The site on 6-carboxy-5,6,7,8-tetrahydropterin synthase from Parachlamydiales posed a problem of mixed chemistry. It was a largely helical surface on which aromatic rings and prolines lay beside a glutamine and acidic side chains, so a binder had to cover nonpolar surface while accommodating the polar groups around it. The binder was a 112-residue nanobody, numbered here sequentially along its chain. All structures were modelled, and every effect on binding is a prediction drawn from them rather than a measurement.

Target sequence: MLTSPYCSEILLLVYSFGLNIMLFELEKSFRFEAGHVIVHHDGKCRNPHGHSYTLAVVLRSNTLIPSGPKANMVIDFNDLSNIVMPMIDQYLDHQWLNDTLESEAPTVEFIAKWIFEYLEPFLPSLYAITVFETHSSKVTYRKY

Starting nanobody: EVQLVESGGGLVQAGGSLRLSCVASGIKFKRRPFAWYRQPPGNERDWVATIAVLMSASADSVKGRFTVSRDNAKNTLYLQMNSLEPEDTATYYCWDFNRDIWGQGTLVTVSS

A model of the two together, with the target as the first chain:
């Protein structure tokens, strides 16, 4: 019965991706100002400079809080902010990232990965971190 | 030079408690993120708990039984382990998040 190439390919695609059932995806954006230098860069980034960063924190969940004052939320946005803001204040905003992240090359890729790994223990539904270095340039880090 | 030194491991009976310590030197300790990992015999390292700025989290397998804490005056991390089970048998490591530096480990053996 499943000899049709279309049926087999559809079943393989579903199996390959697993059952990624309907998901809620929640995002909140944050801003911070920071400076850095890319110590071994072969261009202008080896000189100290700064950026106005935008951070997008993305959660995915197939469940909602079942009861109580936060019922039917993935997470309360204020609770999310209370997890994310101390990290921003301590390590990112108005900071020299080479020092606070202890890297000779805190590129936007490094920053995104650092933020994801920092938040992951505190945000079980964390799906992705996107960091905008400019209005037109961003990096997204996610762990599958 | 950054060093992390774990201590407090040993043999304990199921249901018992231990407190592990990790003394850090050569770094700015206050508010710095650290974690505890464990490596059961013949297995990979598993995350146990993380402590960071004003918050902590622990793995589901140890939630409610293990508590991570810090004493900034002593540059020391703690892992309080209660209601120990034989599956908690492992070498326990502290880990410096920023520098990706591990301690040498302290062995915990939980007997039935």
């Amino acid at each position: 019965m499943l000899t049709s190439p279309y049926c087999s390919e559809i079943l393989l695609l579903v199996y390959s991706f697993g059952l990624n059932i309907m998901l809620f995806e929640l995002e909140k954006s944050f801003r911070f100002e920071a400076g850095h230098v890319i110590v071994h860069h072969d261009g202008k980034c080896r000189n100290p400079h700064g950026h106005s960063y935008t951070l997008a924190v993305v959660l995915r969940s197939n469940t909602l809080i079942p009861s109580g004052p936060k019922a039917n939320m993935v997470i309360d946005f204020n609770d999310l902010s209370n997890i994310v803001m101390p990290m921003i204040d301590q390590y990112l905003d108005h900071q020299w990232l080479n020092d606070t992240l202890e890297s000779e090359a805190p590129t936007v890729e490094f920053i995104a990965k650092w933020i994801f790994e920092y938040l992951e223990p505190f945000l079980p539904s964390l799906y992705a971190i996107t960091v905008f270095e400019t209005h037109s340039s961003k990096v997204t880090y996610r762990k599958y | 030079e950054v060093q992390l030194v774990e201590s407090g491991g040993g043999l304990v009976q199921a249901g018992g408690s231990l407190r592990l310590s990790c003394v850090a030197s050569g770094i700015k300790f206050k508010r710095r993120p650290f974690a505890w990992y464990r490596q059961p015999p013949g297995n990979e390292r598993d995350w146990v708990a993380t402590i960071a700025v004003l918050m902590s989290a622990s793995a589901d397998s140890v939630k409610g039984r293990f508590t991570v804490s810090r004493d900034n005056a002593k540059n020391t991390l703690y892992l309080q382990m209660n209601s120990l089970e034989p599956e908690d048998t492992a070498t326990y490591y502290c880990w410096d998040f920023n520098r990706d530096i591990w301690g040498q480990g302290t062995l915990v053996t939980v007997s039935s």

At the start, the binder's CDR1 met the target's Gln90, Tyr91, Glu102 and Tyr118. CDR2 covered Ile83, Pro86, Gln90, Tyr91, Tyr118, Pro121 and Phe122, while CDR3 reached Thr100, Glu102, Trp114, Glu117 and Tyr118. Each mutant carried one substitution in the binder and was compared with the working design, the best one up to that point.

P33G removed a CDR1 proline that lay against the target's Tyr91 and Tyr118. Predicted binding after this substitution was greatly reduced. The mutant could not be placed reliably on the target. Glycine probably gave up both the ring's nonpolar surface and its restraint on the loop.

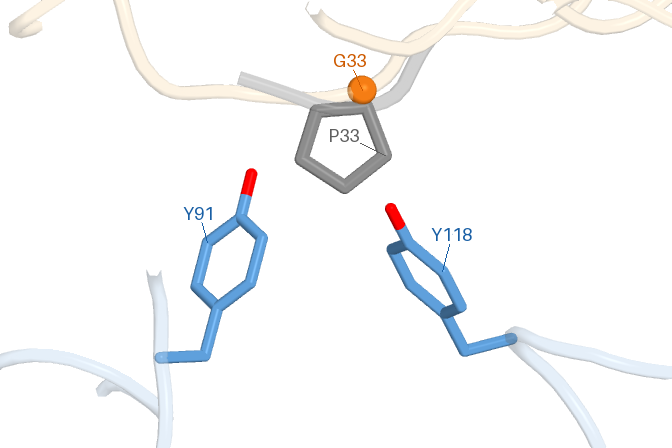
P33G overlaid on the earlier pose near Tyr91 and Tyr118, with the old side chain gray, the new residue orange and target residues blue. Dashes in these pictures mark polar contacts in a single prediction; the text goes by what most predictions agree on, which may be fewer bonds.

P33S put a small polar residue in place of the same proline against the two tyrosines. When it was applied, modelled binding weakened. Ser33 only grazed the rings, the binder's Arg31 and Asn98 lost hydrogen bonds to the target's Gln90 and Glu102 respectively, and its Val53 left Tyr91. These wider losses suggested that proline helped seat the neighbouring loops too.

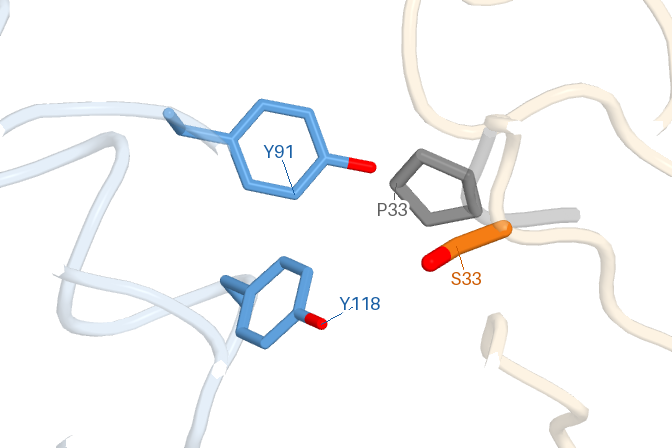
P33S beside the target's Tyr91 and Tyr118.

A57G deleted a CDR2 methyl group that rested on the target's Pro121 and Phe122. Following this change, the complex showed severely impaired predicted binding. No dependable arrangement emerged, perhaps because the methyl had filled a small hydrophobic space and glycine also loosened the backbone.

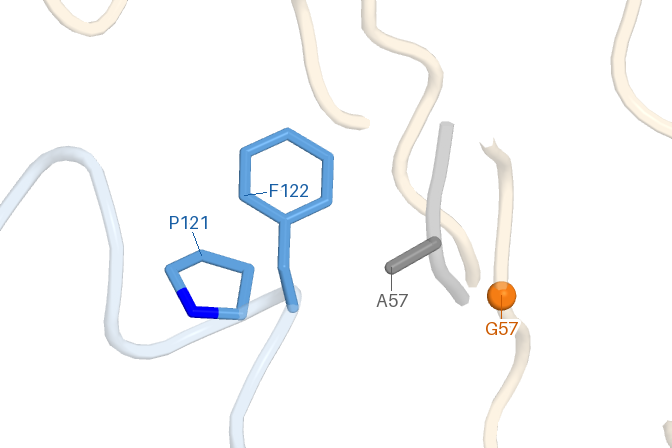
A57G with the target's Pro121 and Phe122.

S56T added a methyl to a CDR2 serine that only brushed the target's Phe122. The addition was expected to make binding tighter, and the mutant became the working design. Thr56 made the same marginal contact, so contacts did not explain the gain. Its branched side chain may have steadied the loop.

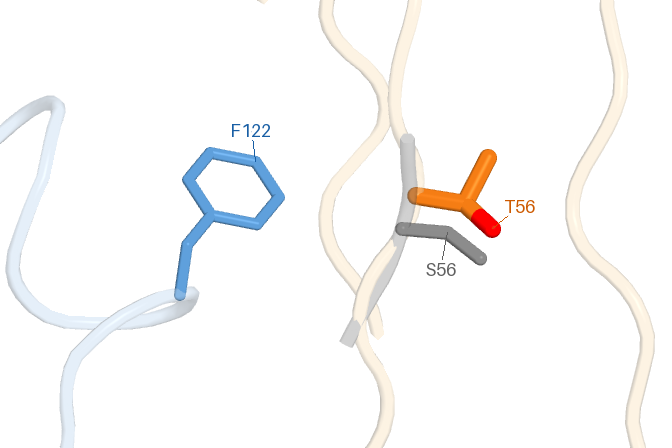
S56T near the target's Phe122.

A57V enlarged the binder's alanine on the target's Pro121 and Phe122. With it introduced, computed affinity fell steeply. The model found no convincing bound position. Since glycine had also fared badly, the space seemed to call for a methyl and to leave no room for branching.

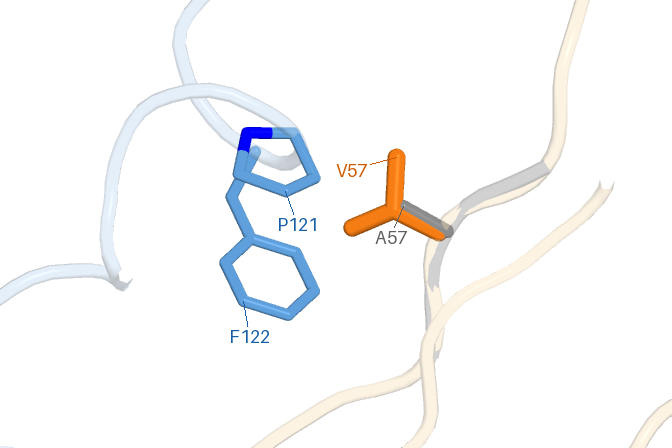
A57V superimposed on the earlier pose, with the target's Pro121 and Phe122.

N98F replaced a CDR3 asparagine that touched the target's Glu102 and hydrogen-bonded to Trp114 and the backbone of Thr100. Predicted binding afterwards was essentially unchanged, and Asn98 was kept. The phenyl ring lay against the target's Tyr91, Thr100, Leu101, Glu102 and Trp114. Broader packing apparently made up for the lost hydrogen bonds.

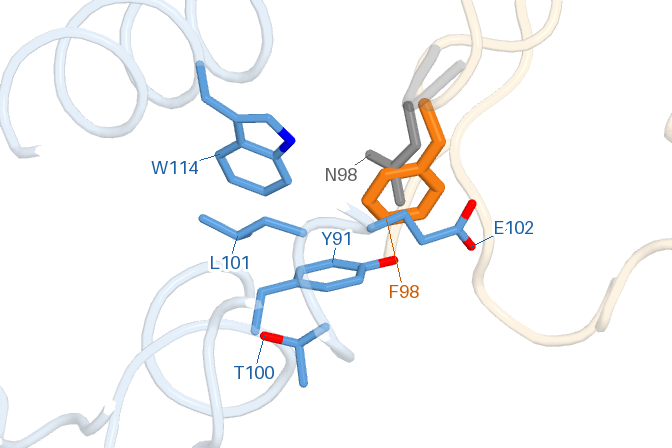
N98F among the target's Tyr91, Thr100, Leu101, Glu102 and Trp114.

A52S added a hydroxyl to a CDR2 alanine nestled against the target's Tyr118 and Phe122. When it was applied, modelled binding weakened drastically. The complex had no well-defined geometry. A hydroxyl pressed against aromatic rings may have shed water without finding a hydrogen-bond partner in return.

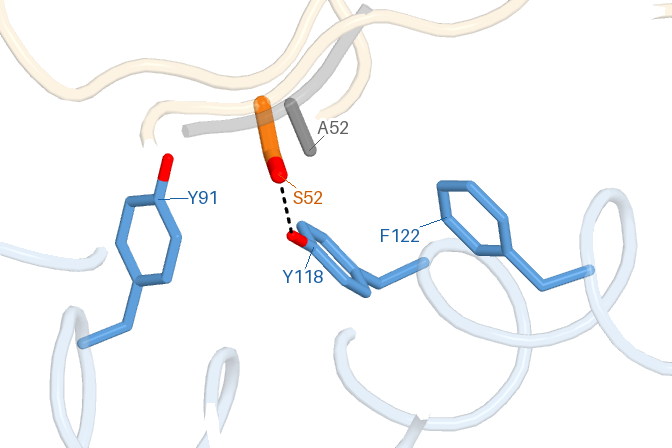
A52S with the target's Tyr91, Tyr118 and Phe122.

V53P exchanged a CDR2 valine that leaned on the target's Gln90 and Tyr91. The resulting complex showed heavily impaired predicted binding. Pro53 made only glancing contact with those residues and Tyr118, and the binder's neighbouring Leu54 came away from the target's Pro86. Proline's restricted backbone probably reshaped this stretch of the loop.

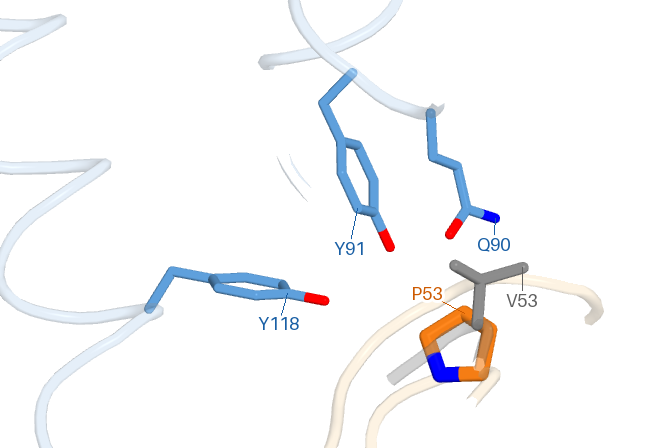
V53P near the target's Gln90, Tyr91 and Tyr118.

A52W put an indole where the binder's alanine met the target's Tyr118 and Phe122. This was expected to make binding far weaker. The mutant settled into no trustworthy position. Although tryptophan often suits an aromatic surface, it was probably too large for a space where a methyl already reached the rings.

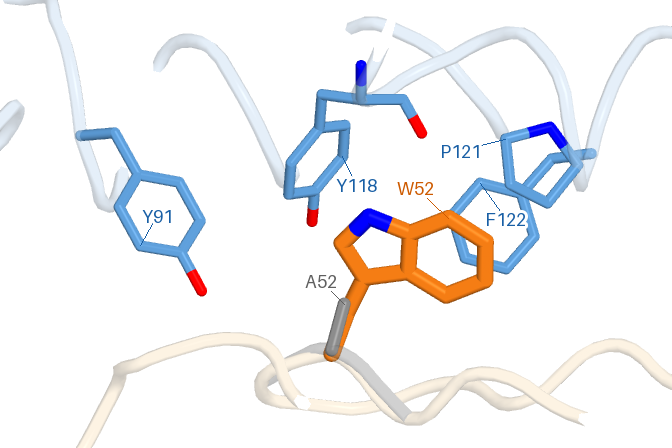
A52W laid onto the earlier pose among the target's Tyr91, Tyr118, Pro121 and Phe122.

F97Y added a hydroxyl to the CDR3 phenylalanine that sat against the target's Trp114, Glu117 and Tyr118. With it introduced, computed affinity fell sharply. The binding geometry became uncertain. The extra oxygen may have crowded the tip of the ring or been buried without a suitable partner, despite the nearby glutamate.

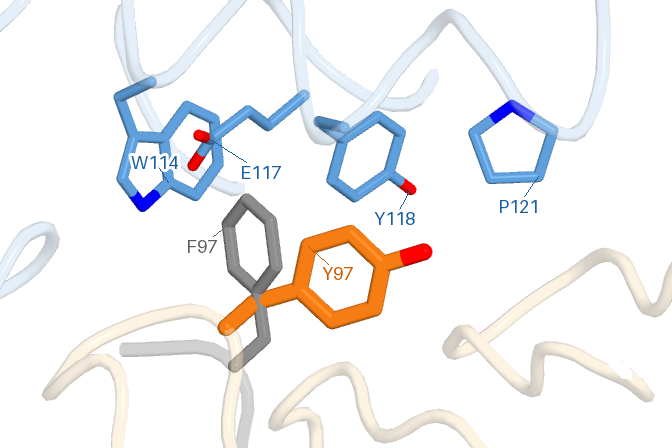
F97Y with the target's Trp114, Glu117, Tyr118 and Pro121.

L54V shortened a CDR2 leucine that touched the target's Pro86. Predicted binding after the substitution stayed about the same, and the working design kept leucine. Val54 still reached Pro86, which suggested that the exact shape of this hydrophobic side chain mattered little.

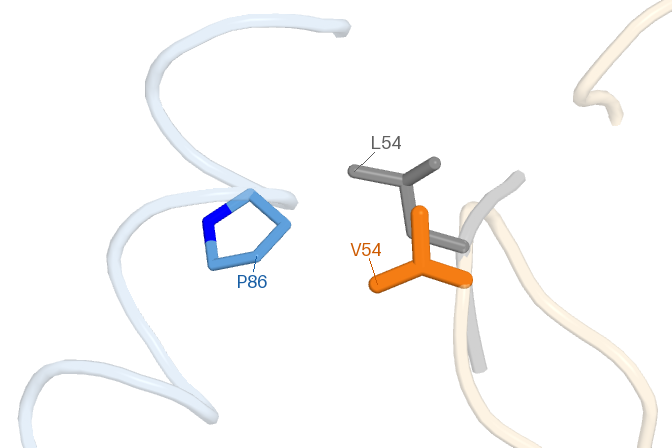
L54V beside the target's Pro86.

P33F swapped the CDR1 proline on the target's Tyr91 and Tyr118 for an aromatic residue. When it was applied, modelled binding weakened greatly. No credible complex formed. Taken with glycine and serine, this implied that the position depended on proline's compact shape or fixed backbone, which hydrophobicity alone could not replace.

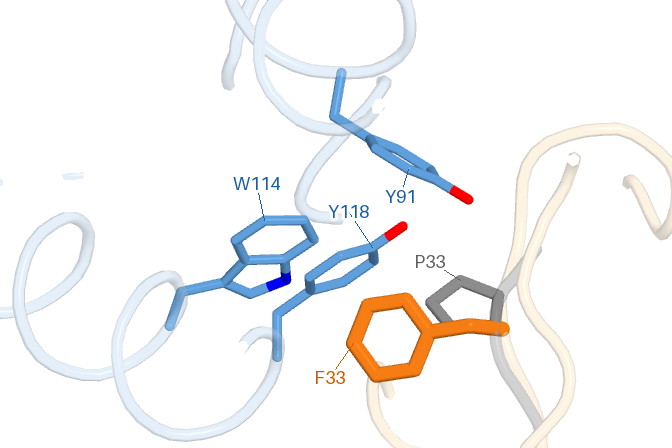
P33F overlaid on the earlier pose, with the target's Tyr91, Trp114 and Tyr118.

R31D reversed the charge of a CDR1 arginine that hydrogen-bonded to the backbone of the target's Gln90 and, through its own backbone, to Tyr91. Following the reversal, the complex showed impaired predicted binding. Asp31 kept the bond to Tyr91 but lost the one to Gln90. A short carboxylate presumably could not stand in for arginine's long reach and hydrogen-bond donors.

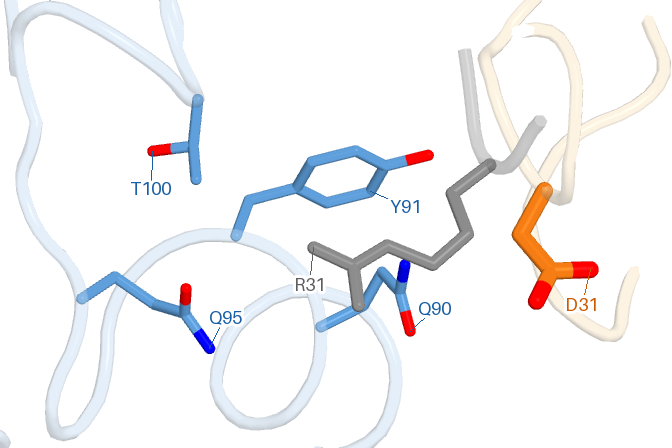
R31D near the target's Gln90, Tyr91, Gln95 and Thr100.

A52G stripped away the binder's methyl against the target's Tyr118 and Phe122. Its removal was expected to make binding much weaker. The model could not locate the binder with any assurance. With smaller, more polar and bulkier replacements all disfavoured, alanine appeared to be a close fit to a shallow nonpolar space.

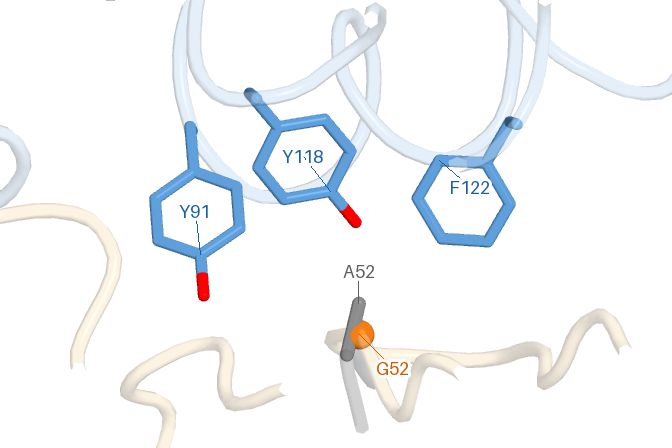
A52G with the target's Tyr91, Tyr118 and Phe122.

L54D placed a negative charge where the binder's leucine touched the target's Pro86. With it introduced, computed affinity rose, and this mutant, still carrying S56T, became the working design. Asp54 had no persistent contact with the target, but the binder's Thr50 gained one with Phe122. The Pro86 contact thus seemed dispensable. Unlike leucine or valine, aspartate may have favoured facing solvent and let CDR2 settle closer to Phe122.

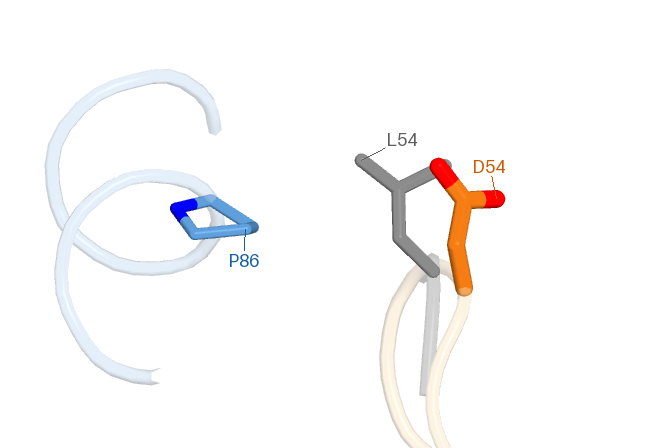
L54D near the target's Pro86.

T50P replaced that CDR2 threonine, which now lay against the target's Pro121 and Phe122. Predicted binding after the change was greatly reduced. No reliable placement was found. Proline lacks a backbone amide hydrogen and may have distorted the strand leading into the loop.

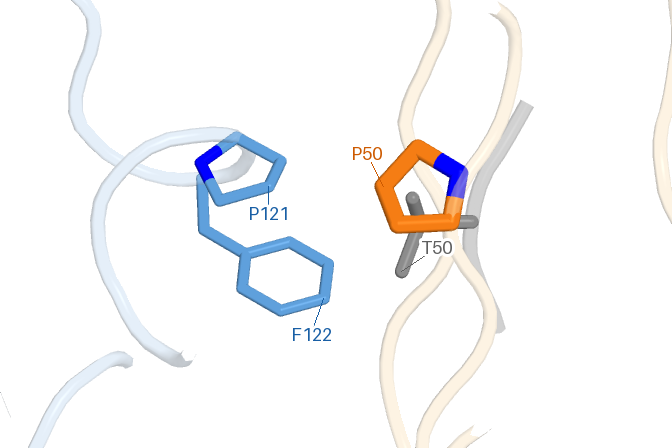
T50P with the target's Pro121 and Phe122.

F97Y was tried again, now alongside Asp54, on the binder's ring against the target's Trp114, Glu117 and Tyr118. When it was applied, modelled binding again weakened sharply, and the complex remained poorly defined. The same result in both backgrounds pointed to a local intolerance of the hydroxyl.

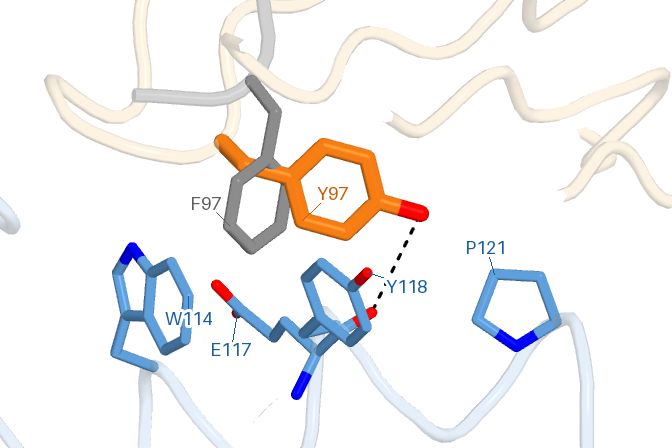
F97Y in the Asp54 background, with the target's Trp114, Glu117, Tyr118 and Pro121.

The best design overall was L54D+S56T. It was predicted to bind far better than the starting nanobody, although confidence in its modelled interface was only moderate.

Final nanobody: EVQLVESGGGLVQAGGSLRLSCVASGIKFKRRPFAWYRQPPGNERDWVATIAVDMTASADSVKGRFTVSRDNAKNTLYLQMNSLEPEDTATYYCWDFNRDIWGQGTLVTVSS

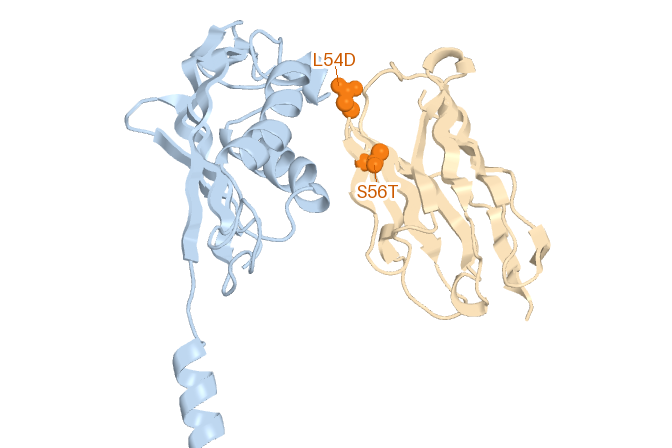
The final complex, with the target pale blue, the binder pale orange and the side chains changed by L54D+S56T as orange spheres.

The predictions favoured a close, mostly nonpolar fit to the target's Tyr91, Trp114, Tyr118, Pro121 and Phe122. On the binder, that meant proline at 33, alanine at 52 and 57, and phenylalanine at 97, with Thr50 and Val53 supporting CDR2. Around this core, Arg31 served better than aspartate as a donor to the target's Gln90, while position 98 accepted either asparagine's hydrogen bonds or phenylalanine's packing. The binder's Arg32 and Arg99 formed salt bridges to the target's Glu102, its Trp47 touched Pro121, and its Met55 touched Ile83 and Phe122, but none was varied, so their importance remained untested.

Both predicted gains came from CDR2 positions with little or no final contact, where aspartate was favoured at 54 and threonine at 56. The changes to avoid, by these predictions, were glycine or added bulk at 33, 52 and 57, hydroxyls at 33, 52 and 97, proline at 50 and 53, and aspartate at 31.